# Fitting an antibody Fv to a lipoyl-binding domain-containing protein

This site on a lipoyl-binding domain-containing protein mixes acidic side chains with exposed nonpolar ones. A binder has to cover the greasy patches without stripping water from carboxylates and leaving them unpaired.

Target sequence: MEIRLKIPKTSISSESCKLIEWYVNVGEKVCLDQPLYLIESEKAAIEVPSPVKGIILSLATIDQYYDVGTEIAVIKTEK

Starting Fv: VH: QVQLQESGAEVMKPGASVKISCKATGYTFTYYRIEWMKQRPGGGLEYIGEIRLWSGNIYYNEKFKGKATFTADTSSNTAYMQLSSLTSEDSAVYYCARLLGGSRYWGQGTTLTVSS VL: DIELTQSPATLSVTPGDSVSLSCRASQSVSNHLHWYQQKSHEPPRLLIKYATTLESGIPSRFSGSGSGTDFTLSINSVETEDFGMYFCGQKYGQQATFGGGTKLEIK

Co-folded model of the target and the binder:
Amino acid sequence: MEIRLKIPKTSISSESCKLIEWYVNVGEKVCLDQPLYLIESEKAAIEVPSPVKGIILSLATIDQYYDVGTEIAVIKTEK
Amino acid sequence: QVQLQESGAEVMKPGASVKISCKATGYTFTYYRIEWMKQRPGGGLEYIGEIRLWSGNIYYNEKFKGKATFTADTSSNTAYMQLSSLTSEDSAVYYCARLLGGSRYWGQGTTLTVSS
Amino acid sequence: DIELTQSPATLSVTPGDSVSLSCRASQSVSNHLHWYQQKSHEPPRLLIKYATTLESGIPSRFSGSGSGTDFTLSINSVETEDFGMYFCGQKYGQQATFGGGTKLEIK
Repeated sequence: MEIRLKIPKTSISSESCKLIEWYVNVGEKVCLDQPLYLIESEKAAIEVPSPVKGIILSLATIDQYYDVGTEIAVIKTEK
Repeated sequence: QVQLQESGAEVMKPGASVKISCKATGYTFTYYRIEWMKQRPGGGLEYIGEIRLWSGNIYYNEKFKGKATFTADTSSNTAYMQLSSLTSEDSAVYYCARLLGGSRYWGQGTTLTVSS
Repeated sequence: DIELTQSPATLSVTPGDSVSLSCRASQSVSNHLHWYQQKSHEPPRLLIKYATTLESGIPSRFSGSGSGTDFTLSINSVETEDFGMYFCGQKYGQQATFGGGTKLEIK
């Protein structure tokens, strides 16, 4: 099963975030709640953890702004 | 609180090998990488490489391939660096560090002296 | 390898002075440039991450600016505990590199 991660809404008024860094690489296995990436909003940098255990299939390019809801990663789970 | 505790100072003869430990507490060991750095007296820092504890993947700076070997024991939350075929050029302070999101938490450093 | 060049090598100042330290990268590191302080016989201490973000617990007299290849660490009104070595470091890709350092010493 593939889980598609999207840029989260960090505030009521937020429309986009800058993707600063991925802490993991494509092909790596990750754990539930393991820190995955850093985004920057107007007010703060926010670390986002993995919602699932799985293998990273794809990661979006860093140092770019993405609208809320944009797909930035795909994780393959065993289900 | 995050802490990295390195093994004590070492005095070694040329040609020997040494294994430096880095015990981690205060965080989930397998969520983070451990980096290793070398600092000669009066000098800057050199990046030796890293072990990614969530995957076991290892990266070595080319300058240190064949010199340094990384291992880890996840049951004791301890990372290790072995330095082989020691010379006087290996005399330095060695740091382990946990890196996440630009934040580095450094061990206290291990002083290695290689002398005849 | 991305080379980081720090200048000046030494800054001699009186407490209360304001100073700026320079770090120049041989190629763009975006904002992935970090600043460290190191005192004698101590490990480095992170001051600024991602060029401008103050690390928790670091006094607000420290600030960082720049992006790409040119970066500055500023200390507003130097205090006696600020004397020591300052390094910039980057890890934009796989390999981290560090500058040669700037020594901040009392005049």

All structures and outcomes here are computed predictions, with no measured affinities behind them. Binder residues are marked HC (heavy chain) or LC (light chain), and numbering is sequential along each chain.

## LC His32Arg

LC His32 rests against target Ile20 and hydrogen bonds to its backbone. With arginine here, the predicted effect is strongly negative. No reliable binding mode emerges, perhaps because the longer side chain cannot reproduce the ring's bonding geometry.

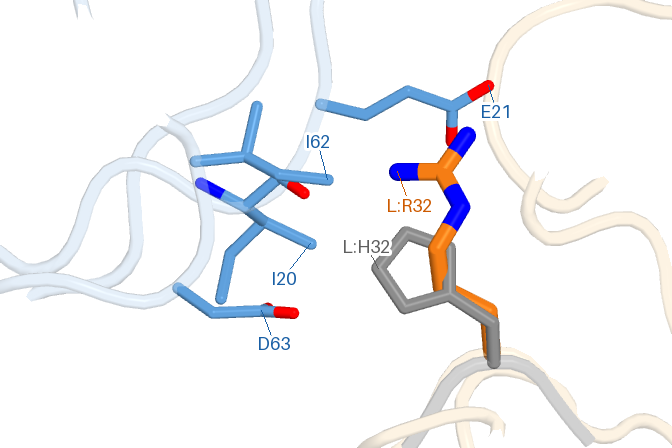
LC His32Arg overlaid on the earlier pose, with the old side chain gray, the new one orange, and target Ile20, Glu21, Ile62 and Asp63 blue. Dashes in these pictures mark polar contacts in a single prediction; the description keeps to bonds found in a majority of the models.

## LC His32Met

Methionine replaces the same histidine beside target Ile20. Again the predicted effect is strongly negative, and the pose is uncertain. Methionine offers nonpolar contact but no hydrogen bond donor, which suggests that packing alone is insufficient.

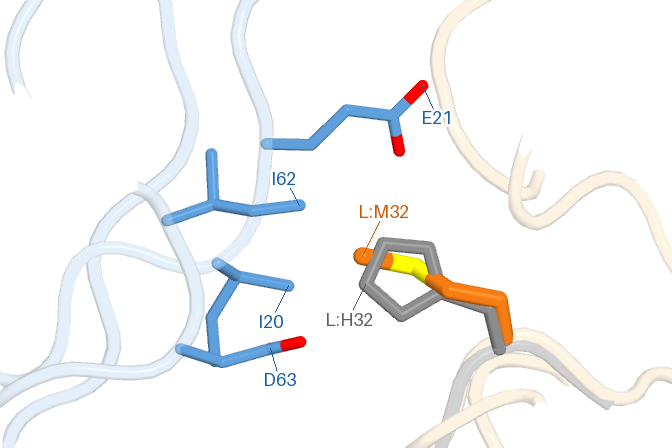
LC His32Met overlaid on the earlier pose near target Ile20 and Asp63.

## HC Tyr31His

HC Tyr31 bonds to the backbone of target Leu32 and lies against Asp33, Gln34 and Pro35. Histidine has a positive predicted effect and enters the working design. It gives up the bond, keeps the packing and adds target Cys31, while HC Tyr32 gains contact with Pro35. The smaller ring may let the loop settle closer.

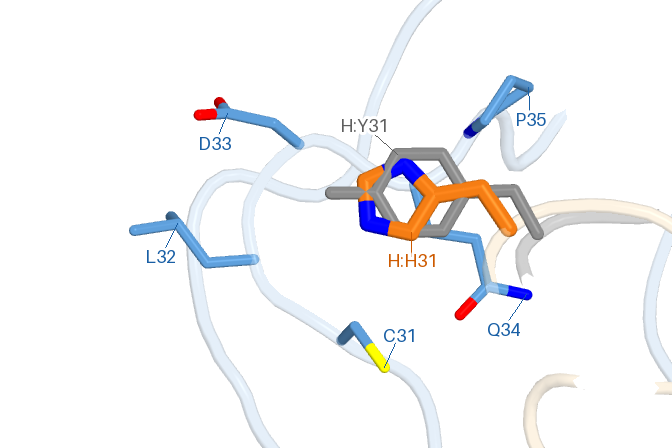
HC Tyr31His beside target Cys31 through Pro35.

## HC Arg33Gln

HC Arg33 hydrogen bonds to the backbone of target Tyr23. The predicted effect of glutamine is neutral, so the working design stays. Glutamine makes no lasting contact, implying that the original bond contributes little overall.

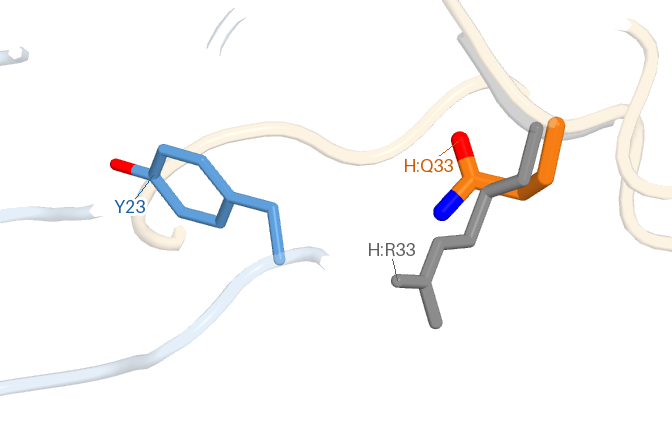
HC Arg33Gln near target Tyr23.

## HC Arg33Gln + HC Ser103Asp + LC Val29Ile + LC Asn31Ser

Of the residues replaced, HC Arg33 bonds to target Tyr23 and LC Asn31 grazes Ile20, while HC Ser103 and LC Val29 have no stable target contact. The predicted effect is positive, and all four substitutions carry forward.

None of the new residues steadily touches the target. Elsewhere, LC His32 gains a hydrogen bond to target Asp63 and loses contact with Glu21, and HC Asn57 loses its bond to Glu28. A shift in loop seating could be responsible, but no single substitution can be credited.

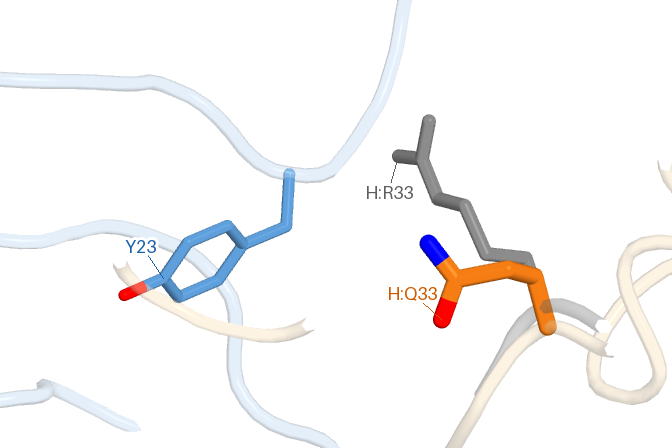
HC Arg33Gln in the combined variant, with target Tyr23.

## LC Tyr92Glu

LC Tyr92 initially bonds to target Asp63, but by now only brushes it and Ile62. Glutamate gives a positive predicted effect and is kept. It finds no steady partner on the target, so the contacts leave this gain unexplained.

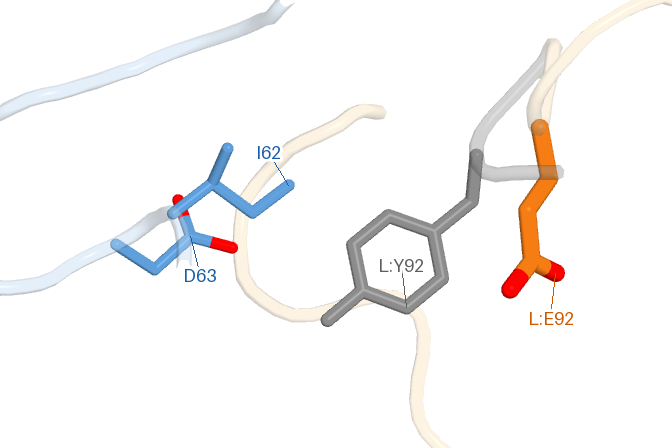
LC Tyr92Glu near target Ile62 and Asp63.

## LC Ser30Lys

LC Ser30 hydrogen bonds to target Asp63. For lysine, the predicted effect is negative, although it lies against Asp63 and forms a salt bridge. Desolvating and ordering a long side chain may cost more than the ion pair returns.

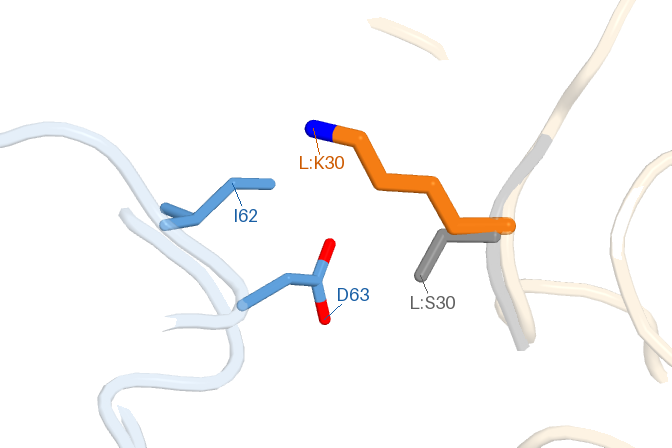
LC Ser30Lys beside target Ile62 and Asp63.

## HC Thr30Glu + HC Ser55Ala + HC Gly101Leu + LC Tyr50Arg

HC Thr30 has no stable contact, HC Ser55 bonds to target Glu28, and the HC Gly101 backbone bonds to Tyr23. LC Tyr50 covers target Ile20 and Leu38 and bonds to Glu21. Replacing all four has a strongly negative predicted effect, leaving no trustworthy pose. Lost hydroxyls or crowding at the former glycine could each contribute.

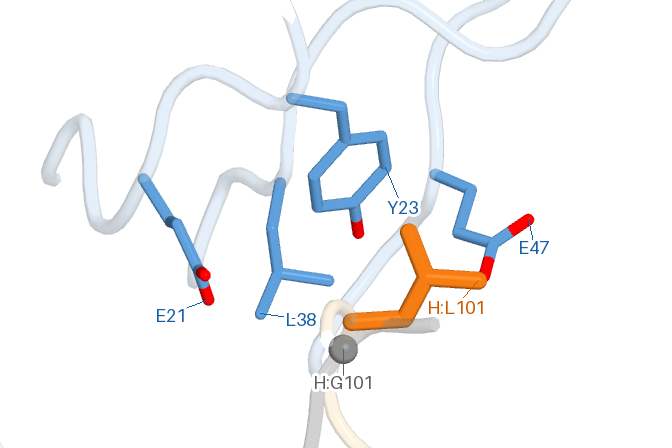
HC Gly101Leu with target Glu21, Tyr23, Leu38 and Glu47.

## HC Tyr32Phe + HC Ser55Gly + HC Leu100Phe + HC Gly101Asn

HC Tyr32 touches target Pro35, and HC Leu100 sits against Tyr23, Pro35 and Glu47. HC Ser55 and HC Gly101 bond to target Glu28 and Tyr23, respectively. The combined predicted effect is strongly negative. The complex is too uncertain to interpret, though extra bulk in CDR-H3 and the missing serine hydroxyl are plausible causes.

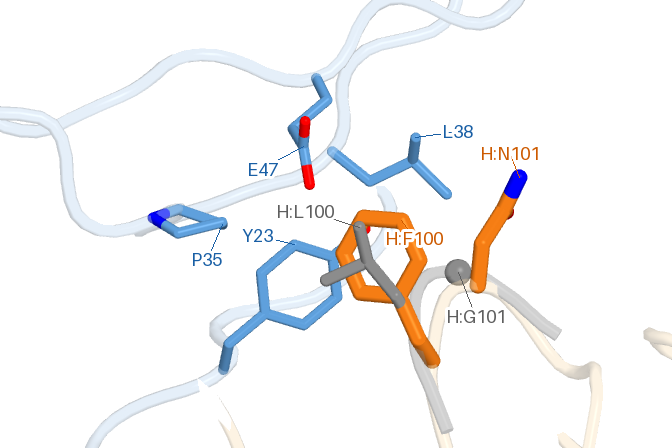
HC Leu100Phe and HC Gly101Asn with target Tyr23, Pro35, Leu38 and Glu47.

## HC Tyr32Asn

This variant changes only HC Tyr32, the ring against target Pro35. Asparagine brings a strongly negative predicted effect, and the contact disappears. Aromatic faces pair well with proline rings, and a short amide probably cannot supply that surface.

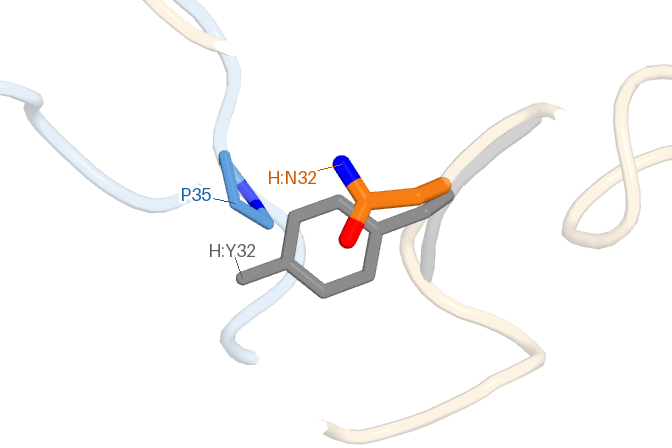
HC Tyr32Asn beside target Pro35.

## HC Tyr32Phe + HC Ser55Met + LC Ser30Lys + LC Tyr50Lys

The original HC residues meet target Pro35 and Glu28, while the LC pair meets Asp63, Ile20, Glu21 and Leu38. Here the predicted effect is strongly negative, with no dependable pose. LC Ser30Lys is already unfavorable alone, and losing the HC Ser55 and LC Tyr50 contacts may compound that.

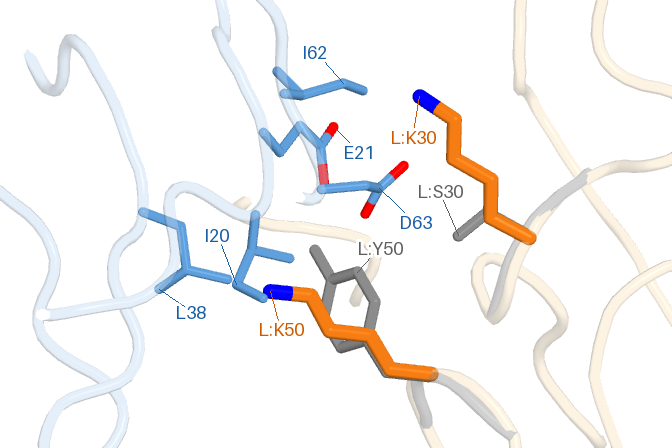
LC Tyr50Lys and LC Ser30Lys overlaid on the earlier pose near target Ile20, Glu21, Leu38 and Asp63.

## HC Arg52Met

HC Arg52 forms a salt bridge with target Glu28 and a hydrogen bond with Asn25. Methionine's predicted effect is strongly negative, and the Fv cannot be placed reliably. The likely reason is that a neutral thioether replaces neither interaction.

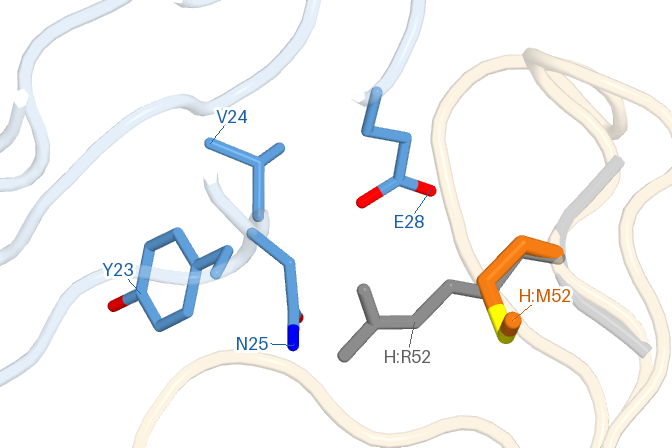
HC Arg52Met overlaid on the earlier pose near target Asn25 and Glu28.

## HC Ser55Asp

HC Ser55 touches target Glu28 and hydrogen bonds to it. Aspartate produces a strongly negative predicted effect and an unresolved binding mode. Exchanging a donor for a carboxylate probably turns attraction into repulsion.

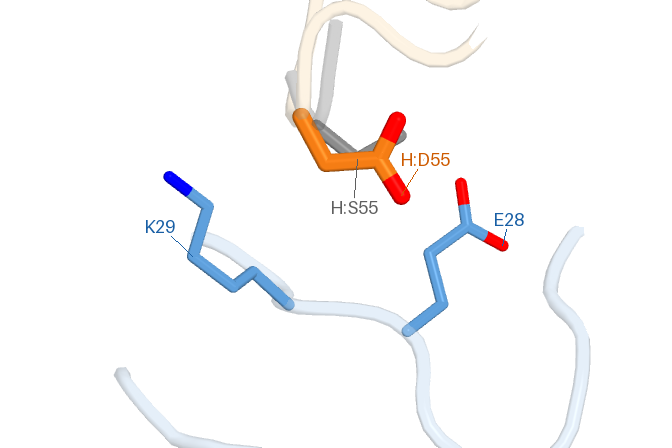
HC Ser55Asp overlaid on the earlier pose near target Glu28 and Lys29.

## HC Tyr32Phe + HC Ser55Leu + HC Leu100Ile + LC His32Gly

HC Tyr32 and HC Leu100 share target Pro35, HC Ser55 bonds to Glu28, and LC His32 bonds to Ile20 and Asp63. Together the substitutions have a strongly negative predicted effect. No credible pose remains, possibly because polar contacts are removed from both chains at once.

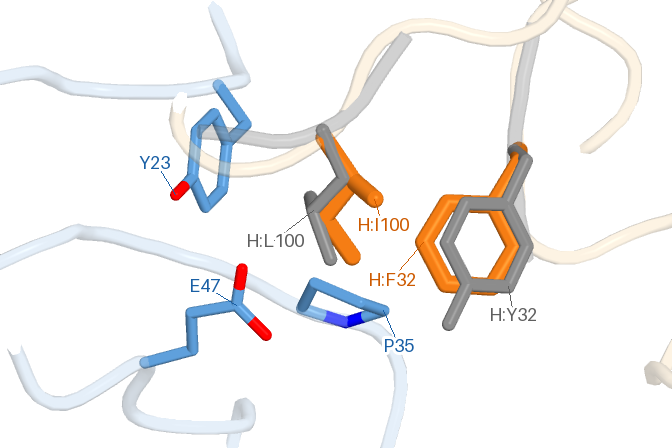
HC Leu100Ile and HC Tyr32Phe overlaid on the earlier pose near target Tyr23, Pro35 and Glu47.

## LC His32Phe

Phenylalanine replaces the histidine linking target Asp63 and the Ile20 backbone. The predicted effect is strongly negative, with placement uncertain. Taken with arginine and methionine, this suggests that the position needs both a compact ring and polar nitrogens.

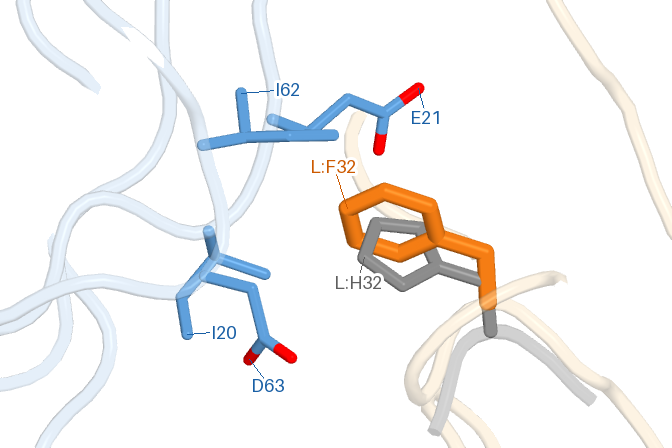
LC His32Phe with target Ile20, Glu21, Ile62 and Asp63.

## HC His31Gln + HC Arg52Met + HC Ser55Thr + HC Leu100Phe

HC His31 covers target Asp33 through Pro35, HC Arg52 and HC Ser55 hold Glu28, and HC Leu100 meets Tyr23, Pro35 and Glu47. This set has a strongly negative predicted effect and yields no convincing complex. HC Arg52Met alone could account for that, so little can be inferred about the rest.

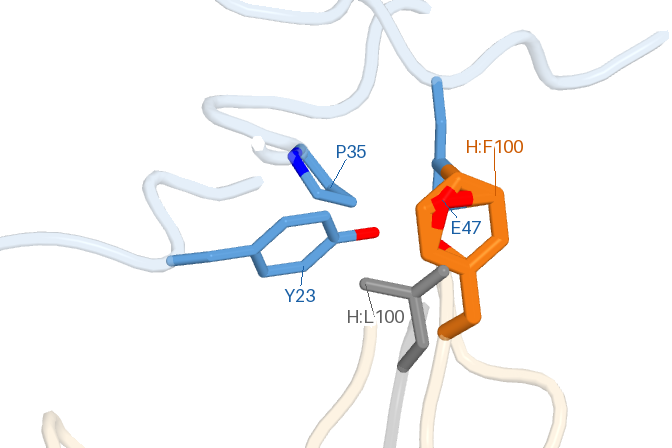
HC Leu100Phe with target Tyr23, Pro35 and Glu47.

## HC Leu100Tyr

HC Leu100 nestles among target Tyr23, Pro35 and Glu47. With tyrosine, the predicted effect is strongly negative. Only the Glu47 contact survives, suggesting that the larger, flat ring fits poorly between Tyr23 and Pro35.

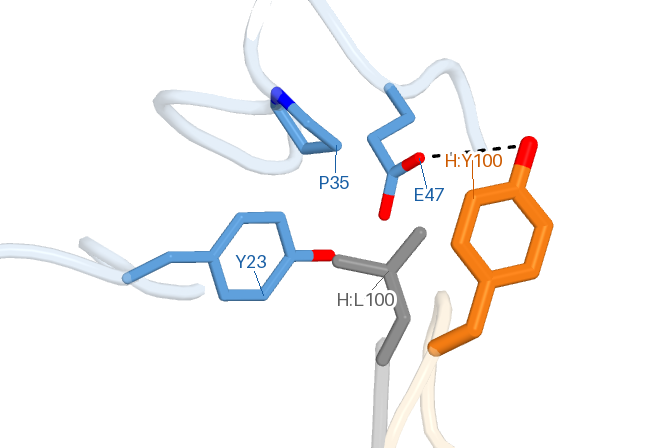
HC Leu100Tyr with target Tyr23, Pro35 and Glu47.

## LC Gln95Leu

LC Gln95 has no persistent target contact. The predicted effect of leucine is neutral, and it is not kept. Leucine also lacks a steady partner, and new contacts from HC Ser55 to target Lys29 and from LC Gln94 to Asn25 bring no evident benefit.

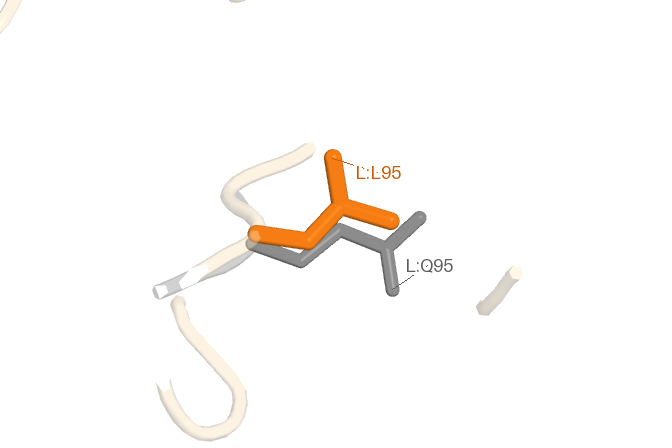
LC Gln95Leu, with no target residue close enough to draw.

## The final design and what the target favors

The best design carries HC Tyr31His + HC Arg33Gln + HC Ser103Asp + LC Val29Ile + LC Asn31Ser + LC Tyr92Glu. Relative to the start, the predicted effect is strongly positive, and the interface is modelled with confidence.

Final Fv: VH: QVQLQESGAEVMKPGASVKISCKATGYTFTHYQIEWMKQRPGGGLEYIGEIRLWSGNIYYNEKFKGKATFTADTSSNTAYMQLSSLTSEDSAVYYCARLLGGDRYWGQGTTLTVSS VL: DIELTQSPATLSVTPGDSVSLSCRASQSISSHLHWYQQKSHEPPRLLIKYATTLESGIPSRFSGSGSGTDFTLSINSVETEDFGMYFCGQKEGQQATFGGGTKLEIK

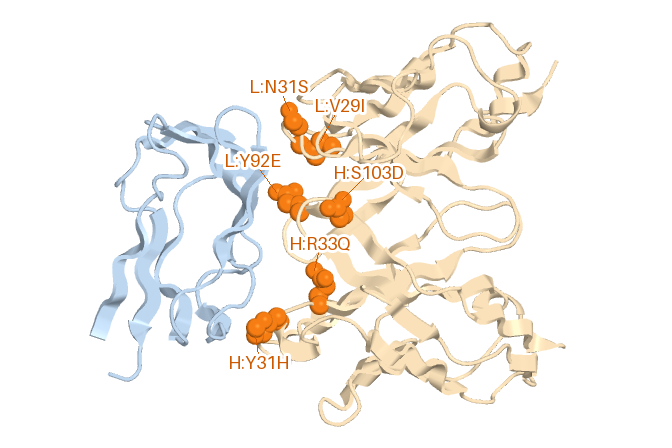
The final complex, with the target pale blue, the binder pale orange and side chains changed from the start as orange spheres.

On the heavy chain, the predictions favor hydrogen bond donors around target Glu28: cationic HC Arg52, small HC Ser55 and aromatic HC Trp54, the last untested by substitution. Around target Pro35, they favor rings at HC His31 and HC Tyr32 and aliphatic HC Leu100, with the HC Gly101 backbone bonding to Tyr23.

On the light chain, they favor compact polar residues, LC His32 at target Ile20 and Asp63 and LC Ser30 at Asp63. LC Tyr50 suits target Ile20, Leu38 and Glu21, though it is varied only in combinations.

The predictions argue against an acid facing target Glu28, tyrosine in place of HC Leu100, and assuming that a long cation helps simply because the surface is acidic. They favor preserving this core while tuning HC position 31 and residues with little direct contact.